The target is a DinB-like domain-containing protein from the Bacteroidota/Chlorobiota group.

Target sequence: MTARPRPEEYAPFYAGYIDAVPDVDLFETLETQPVELDQLLAEADPDYAYEPGKWAVLQVIQHMADTERVFAFRALWWARGETSPLAGFDQDDWMPHAPEQSLGEAFTEFLAIRASTLALFQPLAPEAWGRGGEASGHHMTVRAAAWVLAGHVEHHTRILRERYGLG

Starting nanobody, numbered sequentially along the chain: QVQLQESGGGLVQAGGSLRLSCAASGTIPSINVRGWYRQAPGKEREFVAAILRSGRTVYADSVKGRFTISRDNAKNTVYLQMNSLKPEDTAVYYCAVSEEDTLENESSIYWGQGTQVTVSS

The predicted pose of the binder on its target:
């Protein structure tokens, strides 16, 4: 029964990610995305980047896993009533520290993270979805964090198809 | 290295209209969201309107029905049509864009220099 977050539930620069989420049940999206991503990656070259300075396919997957961990943690934090501000992150500062992995290993990590995300969200009480706090200097709710992590996968899946030529 | 140039601000009587423009130049990244924020003296900067990559528009409740955001992709320009202006709309209006390839990096939100809008009673 969770509606899309209202604009006041997130900083405007997340609006594109929120908008990318299909107009179906959020949990259906969260369950479908790993299957679609697996199919997309089936014959991918993990080292391919569409331009100099852009991430390789492997790095995109690693970024998706990292981002989901961040937003799931924020959702957990606020769902449990924590009010202390949380730090932001800089994906370009993180990427040089990413582990050496095969594409299969990175995707397996993503699957484990998504399973954890589903386990976090499925039992949440209705009132927990509206809780929130500050991250990276901006207000966000549990609901908004959930839509952002889903929309982030939609965004990168689109980029993998459109710019990396997958699928 | 994107550069944002706002224009169209000025002094207007209550009930009047203004149209703001924001032209992007320089090294233009893939842009996820284009928008407008405003800041009145002594207040925090607040969201006004945004237009998404899909073309969908989002508005703050305080301006909904009075302001319209639009874009011209060929000119890399976003517009804010402001109708039925009130003294409460007096602020510096900032153009903002967020880069498609960034999620959380605050340095990836590019701001213009701002244009003053003053609504006299």
């Amino acid at each position: 029964m969770t509606a899309r977050p209202r604009p006041e539930e997130y900083a405007p620069f997340y609006a594109g990610y929120i908008d990318a989420v299909p107009d179906v049940d959020l949990f259906e999206t969260l369950e479908t995305q790993p299957v679609e991503l697996d199919q997309l990656l089936a014959e991918a070259d993990p080292d391919y980047a569409y331009e100099p300075g852009k991430w390789a396919v492997l790095q995109v997957i690693q970024h998706m896993a990292d981002t989901e961990r961040v937003f799931a943690f924020r959702a957990l934090w606020w769902a449990r009533g924590e009010t202390s501000p949380l730090a932001g992150f800089d994906q370009d500062d993180w990427m040089p520290h990413a582990p050496e992995q095969s594409l299969g290993e990175a995707f397996t990590e993503f699957l484990a993270i998504r399973a954890s995300t589903l386990a976090l969200f499925q039992p949440l009480a209705p009132e927990a979805w509206g809780r929130g706090g500050e991250a990276s200097g901006h207000h966000m709710t549990v609901r908004a964090a959930a839509w952002v992590l889903a929309g982030h996968v939609e965004h990168h899946t689109r980029i993998l198809r459109e710019r990396y030529g997958l699928g | 290295q994107v550069q944002l140039q706002e224009s169209g601000g000025g002094l207007v009587q209550a009930g009047g209209s203004l149209r703001l423009s924001c032209a992007a130049s320089g090294t233009i990244p893939s842009i996820n969201v284009r928008g407008w924020y405003r800041q009145a003296p002594g207040k925090e900067r607040e969201f006004v309107a945004a237009i998404l990559r899909s073309g969908r528009t989002v508005y703050a409740d305080s301006v909904k029905g009075r302001f319209t955001i639009s874009r011209d992709n060929a000119k890399n320009t976003v517009y804010l049509q402001m109708n039925s202006l009130k003294p409460e709309d007096t602020a510096v209006y900032y153009c903002a864009v967020s880069e498609e390839d960034t999620l959380e990096n605050e340095s990836s939100i590019y701001w213009g220099q701002g244009t003053q809008v003053t609504v006299s009673s």

All structures and binding effects described here come from computation, and none is an experimental measurement.

## Isoleucine at 100

What happens when the nanobody's Glu100, in CDR3, is changed to Ile?

The mutant is predicted to bind worse. Neither it nor the starting design has a reliably modelled position on the target, so no contacts can explain the result. The start remains the parent sequence.

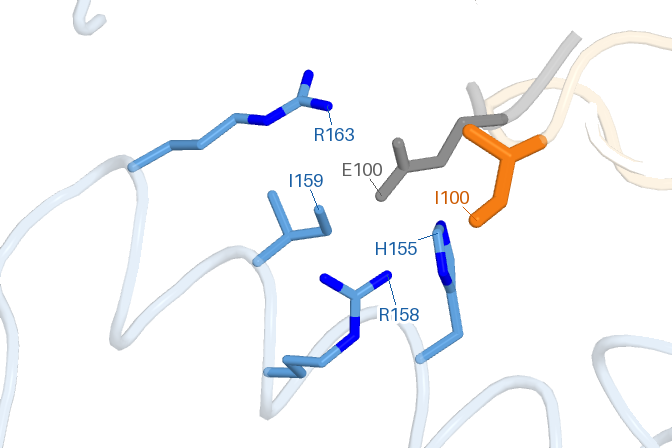
Glu100 to Ile near target His155, Arg158, Ile159 and Arg163, with the old side chain gray, the new one orange and target residues blue. Each close-up shows one of several predicted models, with close polar atoms joined by dashes; the text counts only contacts that most of the models share.

## Tyrosine at 100, isoleucine at 104

How does the nanobody fare with both Glu100 to Tyr and Glu104 to Ile in CDR3?

This pair is a predicted loss and is dropped. Two acids give way to largely hydrophobic side chains, but the binding mode stays uncertain and neither replacement can be singled out.

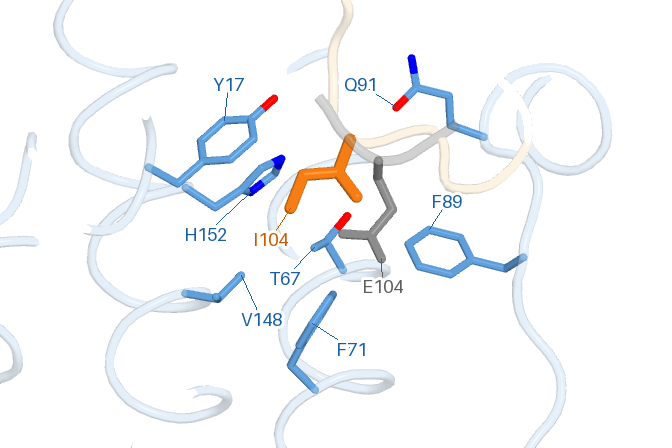
Glu104 to Ile near target Tyr17, Phe71 and Phe89, with the old binder laid onto the new pose.

## Isoleucine at 100, arginine at 104

What if Glu100 to Ile is paired with Glu104 to Arg?

The mutant is a poorer predicted binder, so the parent sequence stays. The loop's charge becomes less negative, but with no dependable model of the complex, the cause is unknown.

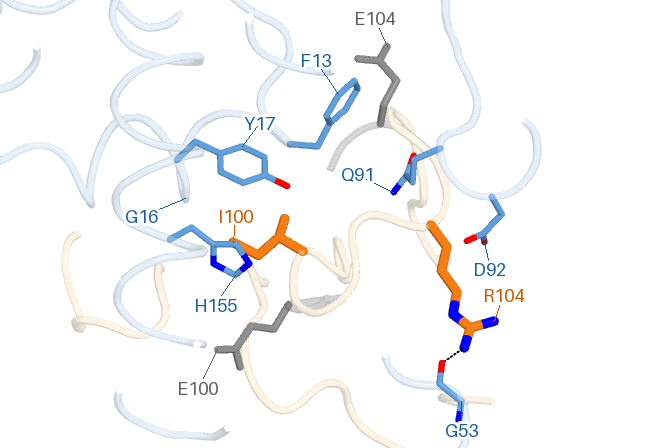
Glu104 to Arg and Glu100 to Ile near target Tyr17, Gln91 and Asp92, with the old binder laid onto the new pose.

## Isoleucine at 98

What does Ser98 to Ile, early in CDR3, do?

It is predicted to improve binding. The nanobody now takes up a well-defined position, with Ile98 resting against target Phe13. A branched hydrocarbon probably suits that aromatic ring better than a small hydroxyl does. This mutant becomes the parent sequence.

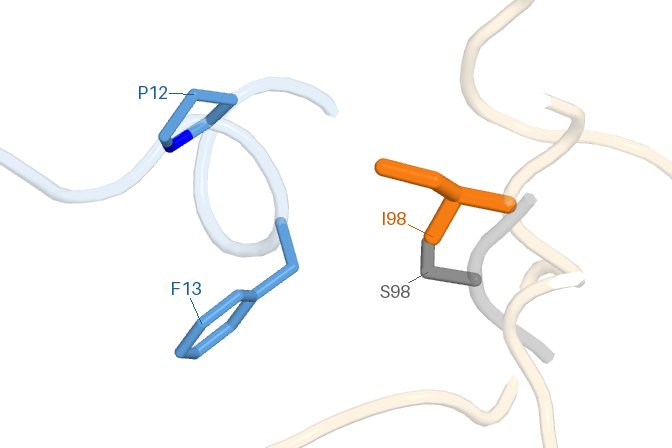
Ser98 to Ile beside target Pro12 and Phe13.

## Asparagine at 30, aspartate at 104

What follows from Ser30 to Asn in CDR1 together with Glu104 to Asp in CDR3?

The result is a predicted gain, and both are carried forward. Residue 30 only grazes target Arg163, before and after. Like the glutamate, Asp104 forms a salt bridge with target Arg74 and hydrogen bonds to Tyr14 and the Phe89 backbone. It still lies against Phe89, but trades packing with Tyr14 for Gly88 and Ser136.

Next door, the nanobody's Asn105 now touches and hydrogen bonds to target Asp90. The shorter acid may seat the loop better, though the two replacements cannot be credited separately.

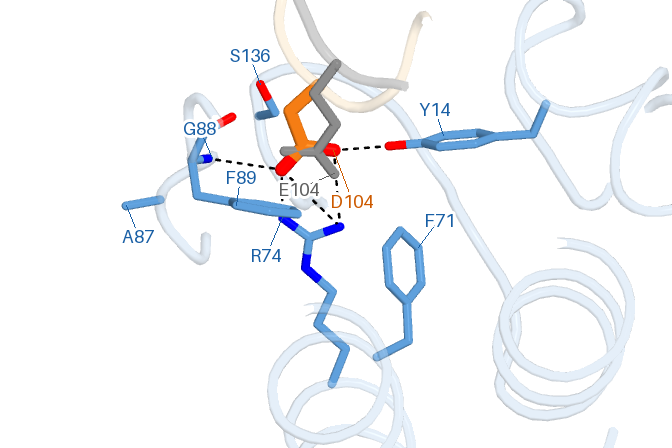
Glu104 to Asp among target Tyr14, Arg74, Gly88, Phe89 and Ser136.

## Aspartate at 100

How does Glu100 to Asp affect the nanobody?

It is predicted to impair binding and is not kept. Glu100 forms salt bridges with target Arg158 and Arg163, leans on His155 and hydrogen bonds through its backbone to Tyr17. Asp100, one carbon shorter, merely brushes Tyr17 and His155.

The surrounding loop adjusts too: the nanobody's Asp101 trades a hydrogen bond to target His155 for one to His156, Leu103 gains contact with target Tyr14, and Ile109 leaves target Phe13. Aspartate seems to keep the charge without the reach to use it.

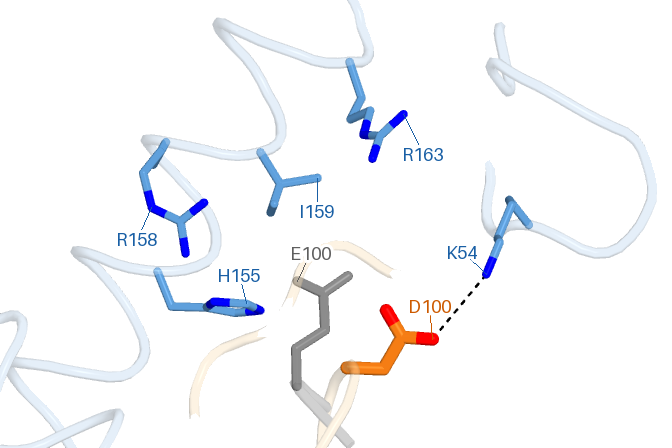
Glu100 to Asp near target His155, Arg158 and Arg163.

## Leucine at 58

What is the effect of Val58 to Leu in CDR2?

Leucine is predicted to boost binding and joins the parent sequence. Both side chains sit against target Pro7, so no new partner explains the gain. The longer leucine may simply fit the nonpolar proline ring more snugly.

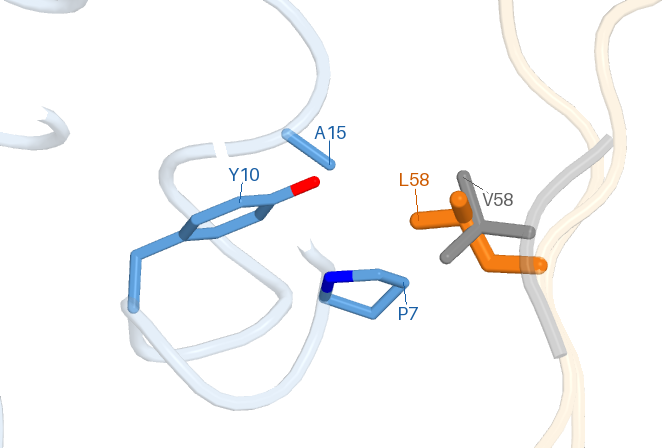
Val58 to Leu near target Pro7, Tyr10 and Ala15.

## Serine at 29

What comes of Pro29 to Ser in CDR1?

The mutant is predicted to bind worse and is set aside. Pro29 has no consistent contact with the target, whereas the Ser29 backbone and neighbouring Asn30 both hydrogen bond to target Arg163. However, the nanobody's Ile109 loses its contact with target Phe13. In this setting, the added polar bonds may not make up for that loss.

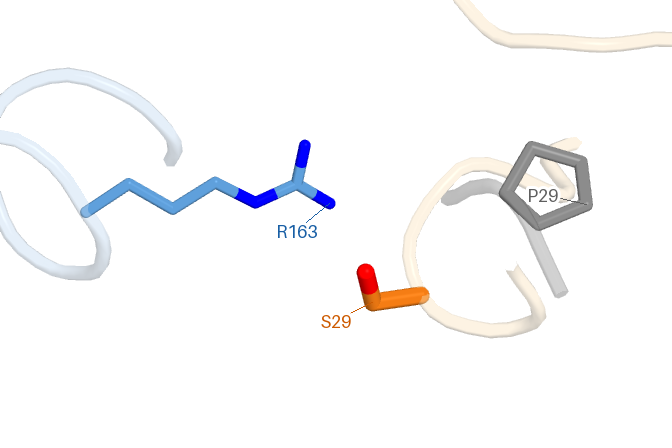
Pro29 to Ser near target Arg163, with the old binder laid onto the new pose.

## Replacements in CDR1 and CDR3

What happens with Ile28 to Thr, Pro29 to Ser, Glu100 to Gly and Leu103 to Ala all at once?

This mutant is a far better predicted binder and becomes the parent sequence. Residue 28 has no lasting target contact in either form. Ser29, unlike the proline, hydrogen bonds to target Arg163 and, through its backbone, to Arg158. Gly100 gives up the glutamate's salt bridges but keeps the backbone bond to target Tyr17 and adds one to His155. Ala103 retains leucine's contacts with target Phe71 and Phe89, leaves Tyr17 and His152, and meets Thr67.

The backbone of the nanobody's Asp101 switches from target Tyr17 and Gln91 to His63 and His156. Its Arg53 gains a backbone bond to target Asp19, while its Thr102 parts from target Phe13.

Smaller side chains may let CDR3 settle closer and bind through its main chain. No single replacement can take the credit, and Ser29 alone was a predicted loss.

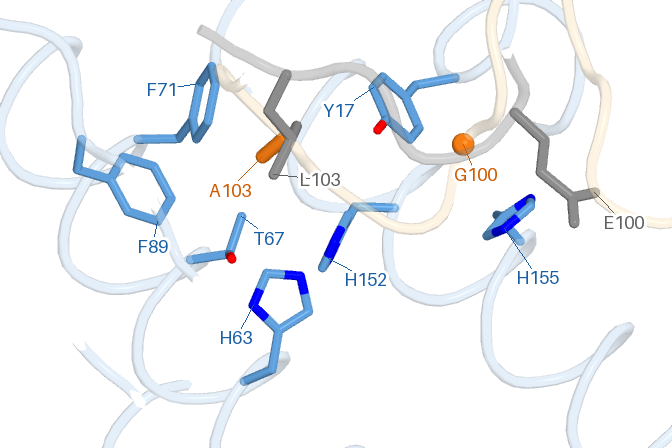
Leu103 to Ala and Glu100 to Gly among target Tyr17, Thr67, Phe71, Phe89 and His155.

## Asparagine at 104

How does the nanobody respond to Asp104 to Asn?

A large predicted loss results, and Asp104 stays. The aspartate pairs with target Arg74 and hydrogen bonds to Tyr14 and the Phe89 backbone. Asn104 instead bonds to target Gly53 and Asp92 as the whole nanobody shifts.

The nanobody's Ser29 and Gly100 lose their backbone bonds, though its Val33 gains contact with target Ala15 and its Asp101 with target Tyr17. Because asparagine is similar in size but neutral, the negative charge is probably what anchors this spot.

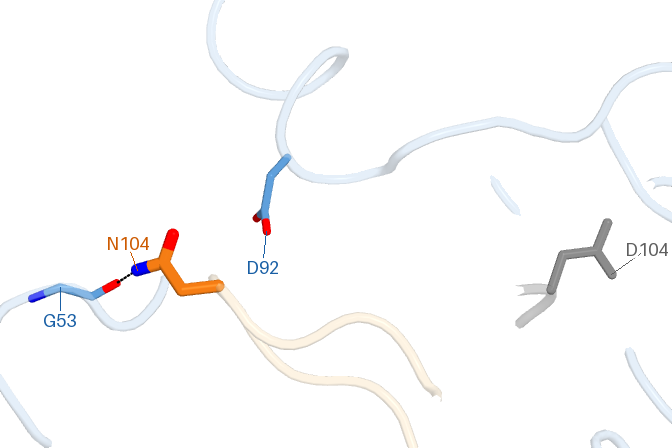
Asp104 to Asn near target Gly53 and Asp92, with the old binder laid onto the new pose.

## Threonine at 104

And what about Asp104 to Thr?

Threonine is predicted to diminish binding greatly, so it is discarded. The mutant can no longer be placed on the target with confidence. Its hydroxyl can hydrogen bond but cannot form a salt bridge with target Arg74, which again suggests that the charge matters.

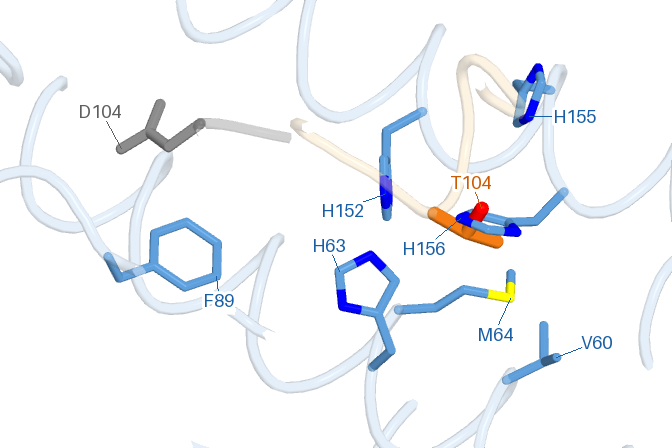
Asp104 to Thr near target His63, Phe89 and His152, with the mutant laid onto the parent sequence's pose.

## Arginine at 54

What does Ser54 to Arg in CDR2 do?

It is predicted to impair binding, and serine is retained. Ser54 hydrogen bonds to target Asp19 through both backbone and side chain. Arg54 stays bonded to Asp19 and adds a salt bridge with target Asp23, but brings its positive charge close to target Arg4. The nanobody's Arg53 also loses its backbone bond to Asp19. Repulsion and crowding may outweigh the new ion pair.

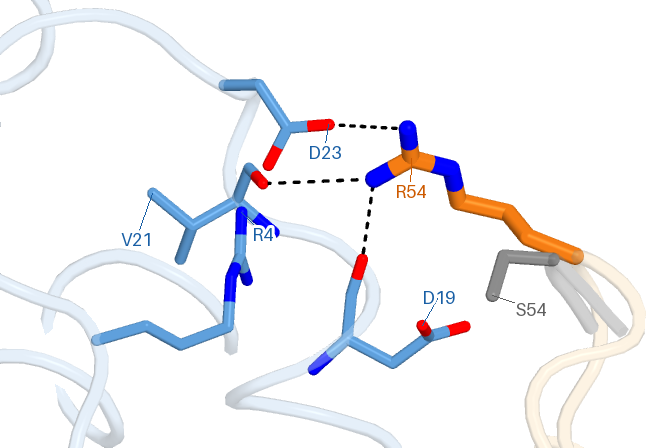
Ser54 to Arg near target Arg4, Asp19 and Asp23.

## Leucine at 31

How does Ile31 to Leu, in CDR1, turn out?

The mutant is a poorer predicted binder and is not carried forward. Either side chain makes only glancing contact with target Arg158, so the interface does not explain the difference.

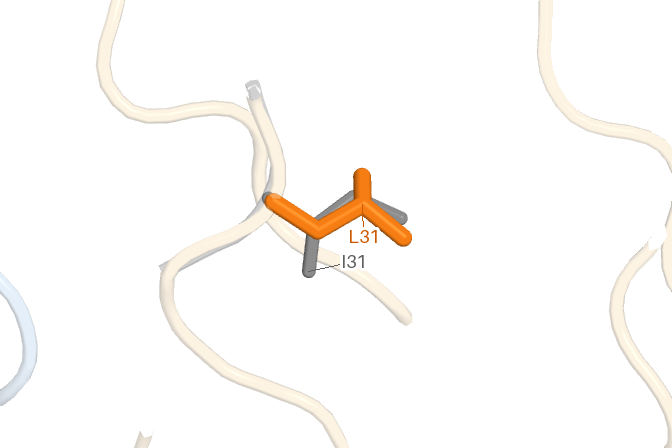
Ile31 to Leu, with no target residue close enough to be drawn.

## Tyrosine at 53

What is the outcome of Arg53 to Tyr in CDR2?

Tyrosine brings a predicted loss, leaving the parent sequence unchanged. Both residues lie against target Arg158 and hydrogen bond through the backbone to target Asp19. Tyrosine even removes a close approach of two positive charges, so these contacts do not account for the result.

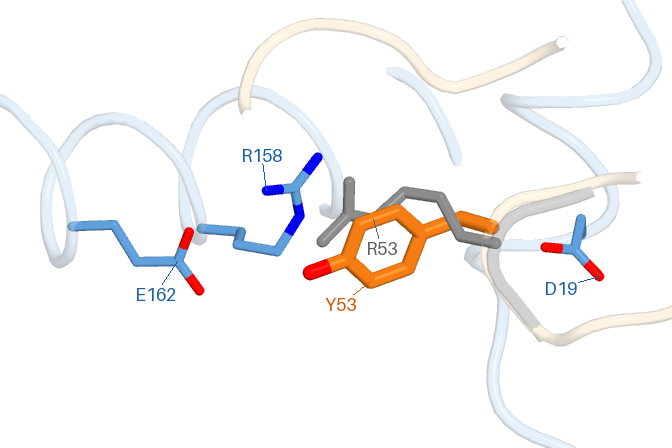
Arg53 to Tyr near target Asp19, Arg158 and Glu162.

## Serine at 32

What happens when Asn32, in CDR1, is changed to Ser?

The mutant is predicted to bind far worse and is dropped. Asn32 nestles against target Gly16, while the shorter serine makes no consistent contact. The nanobody also loses the backbone bonds from its Ser29 to target Arg158 and from its Gly100 to target Tyr17, and its Arg56 leaves target Arg4. Asparagine may fill the space over the glycine and so steady all three loops.

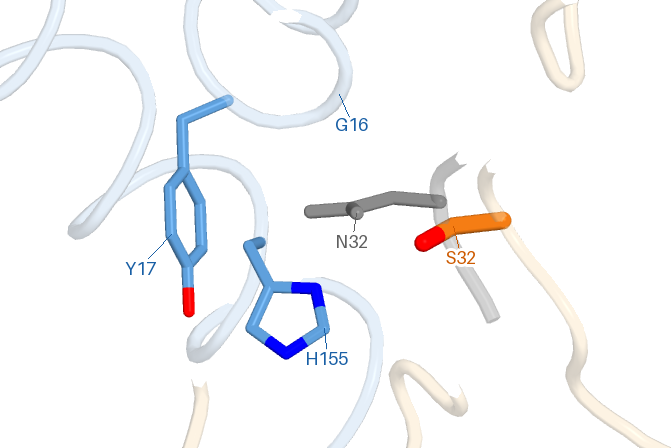
Asn32 to Ser near target Gly16, Tyr17 and His155.

## What the target wants

The best design, a far better predicted binder than the start, carries Thr28, Ser29, Asn30, Leu58, Ile98, Gly100, Ala103 and Asp104.

Its sequence is: QVQLQESGGGLVQAGGSLRLSCAASGTTSNINVRGWYRQAPGKEREFVAAILRSGRTLYADSVKGRFTISRDNAKNTVYLQMNSLKPEDTAVYYCAVIEGDTADNESSIYWGQGTQVTVSS

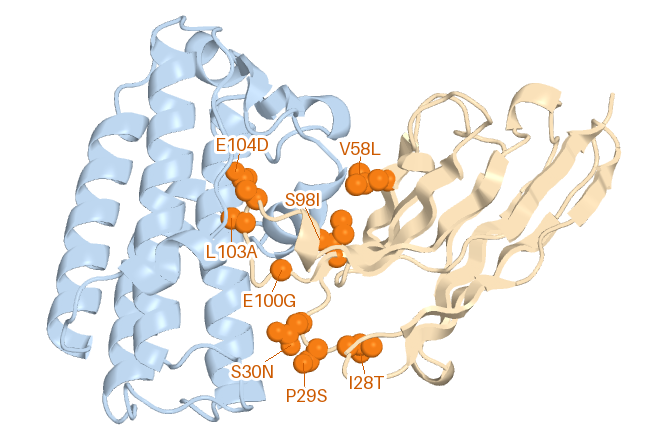
The final complex, with the target pale blue, the binder pale orange and side chains that differ from the start as orange spheres.

The predictions most clearly favor an acid at nanobody position 104, facing target Arg74, and Asn32 against target Gly16. They also favor hydrophobic side chains at 98 and 58, with Ile on target Phe13 and Leu on target Pro7.

Small Gly100 and Ala103 are favored in combination with Thr28 and Ser29. In that design, the backbone of nanobody residues 100 to 102 bonds to target Tyr17, His63, His155 and His156, while Ser29 and Asn30 engage target Arg163. In CDR2, Arg53 and the small, polar Ser54 hold target Asp19.

The predictions argue most strongly against a neutral residue at 104 or shrinking Asn32 to Ser. They also disfavor Ile or Asp at 100, Arg at 54, Tyr at 53, Leu at 31, and Ser29 on its own.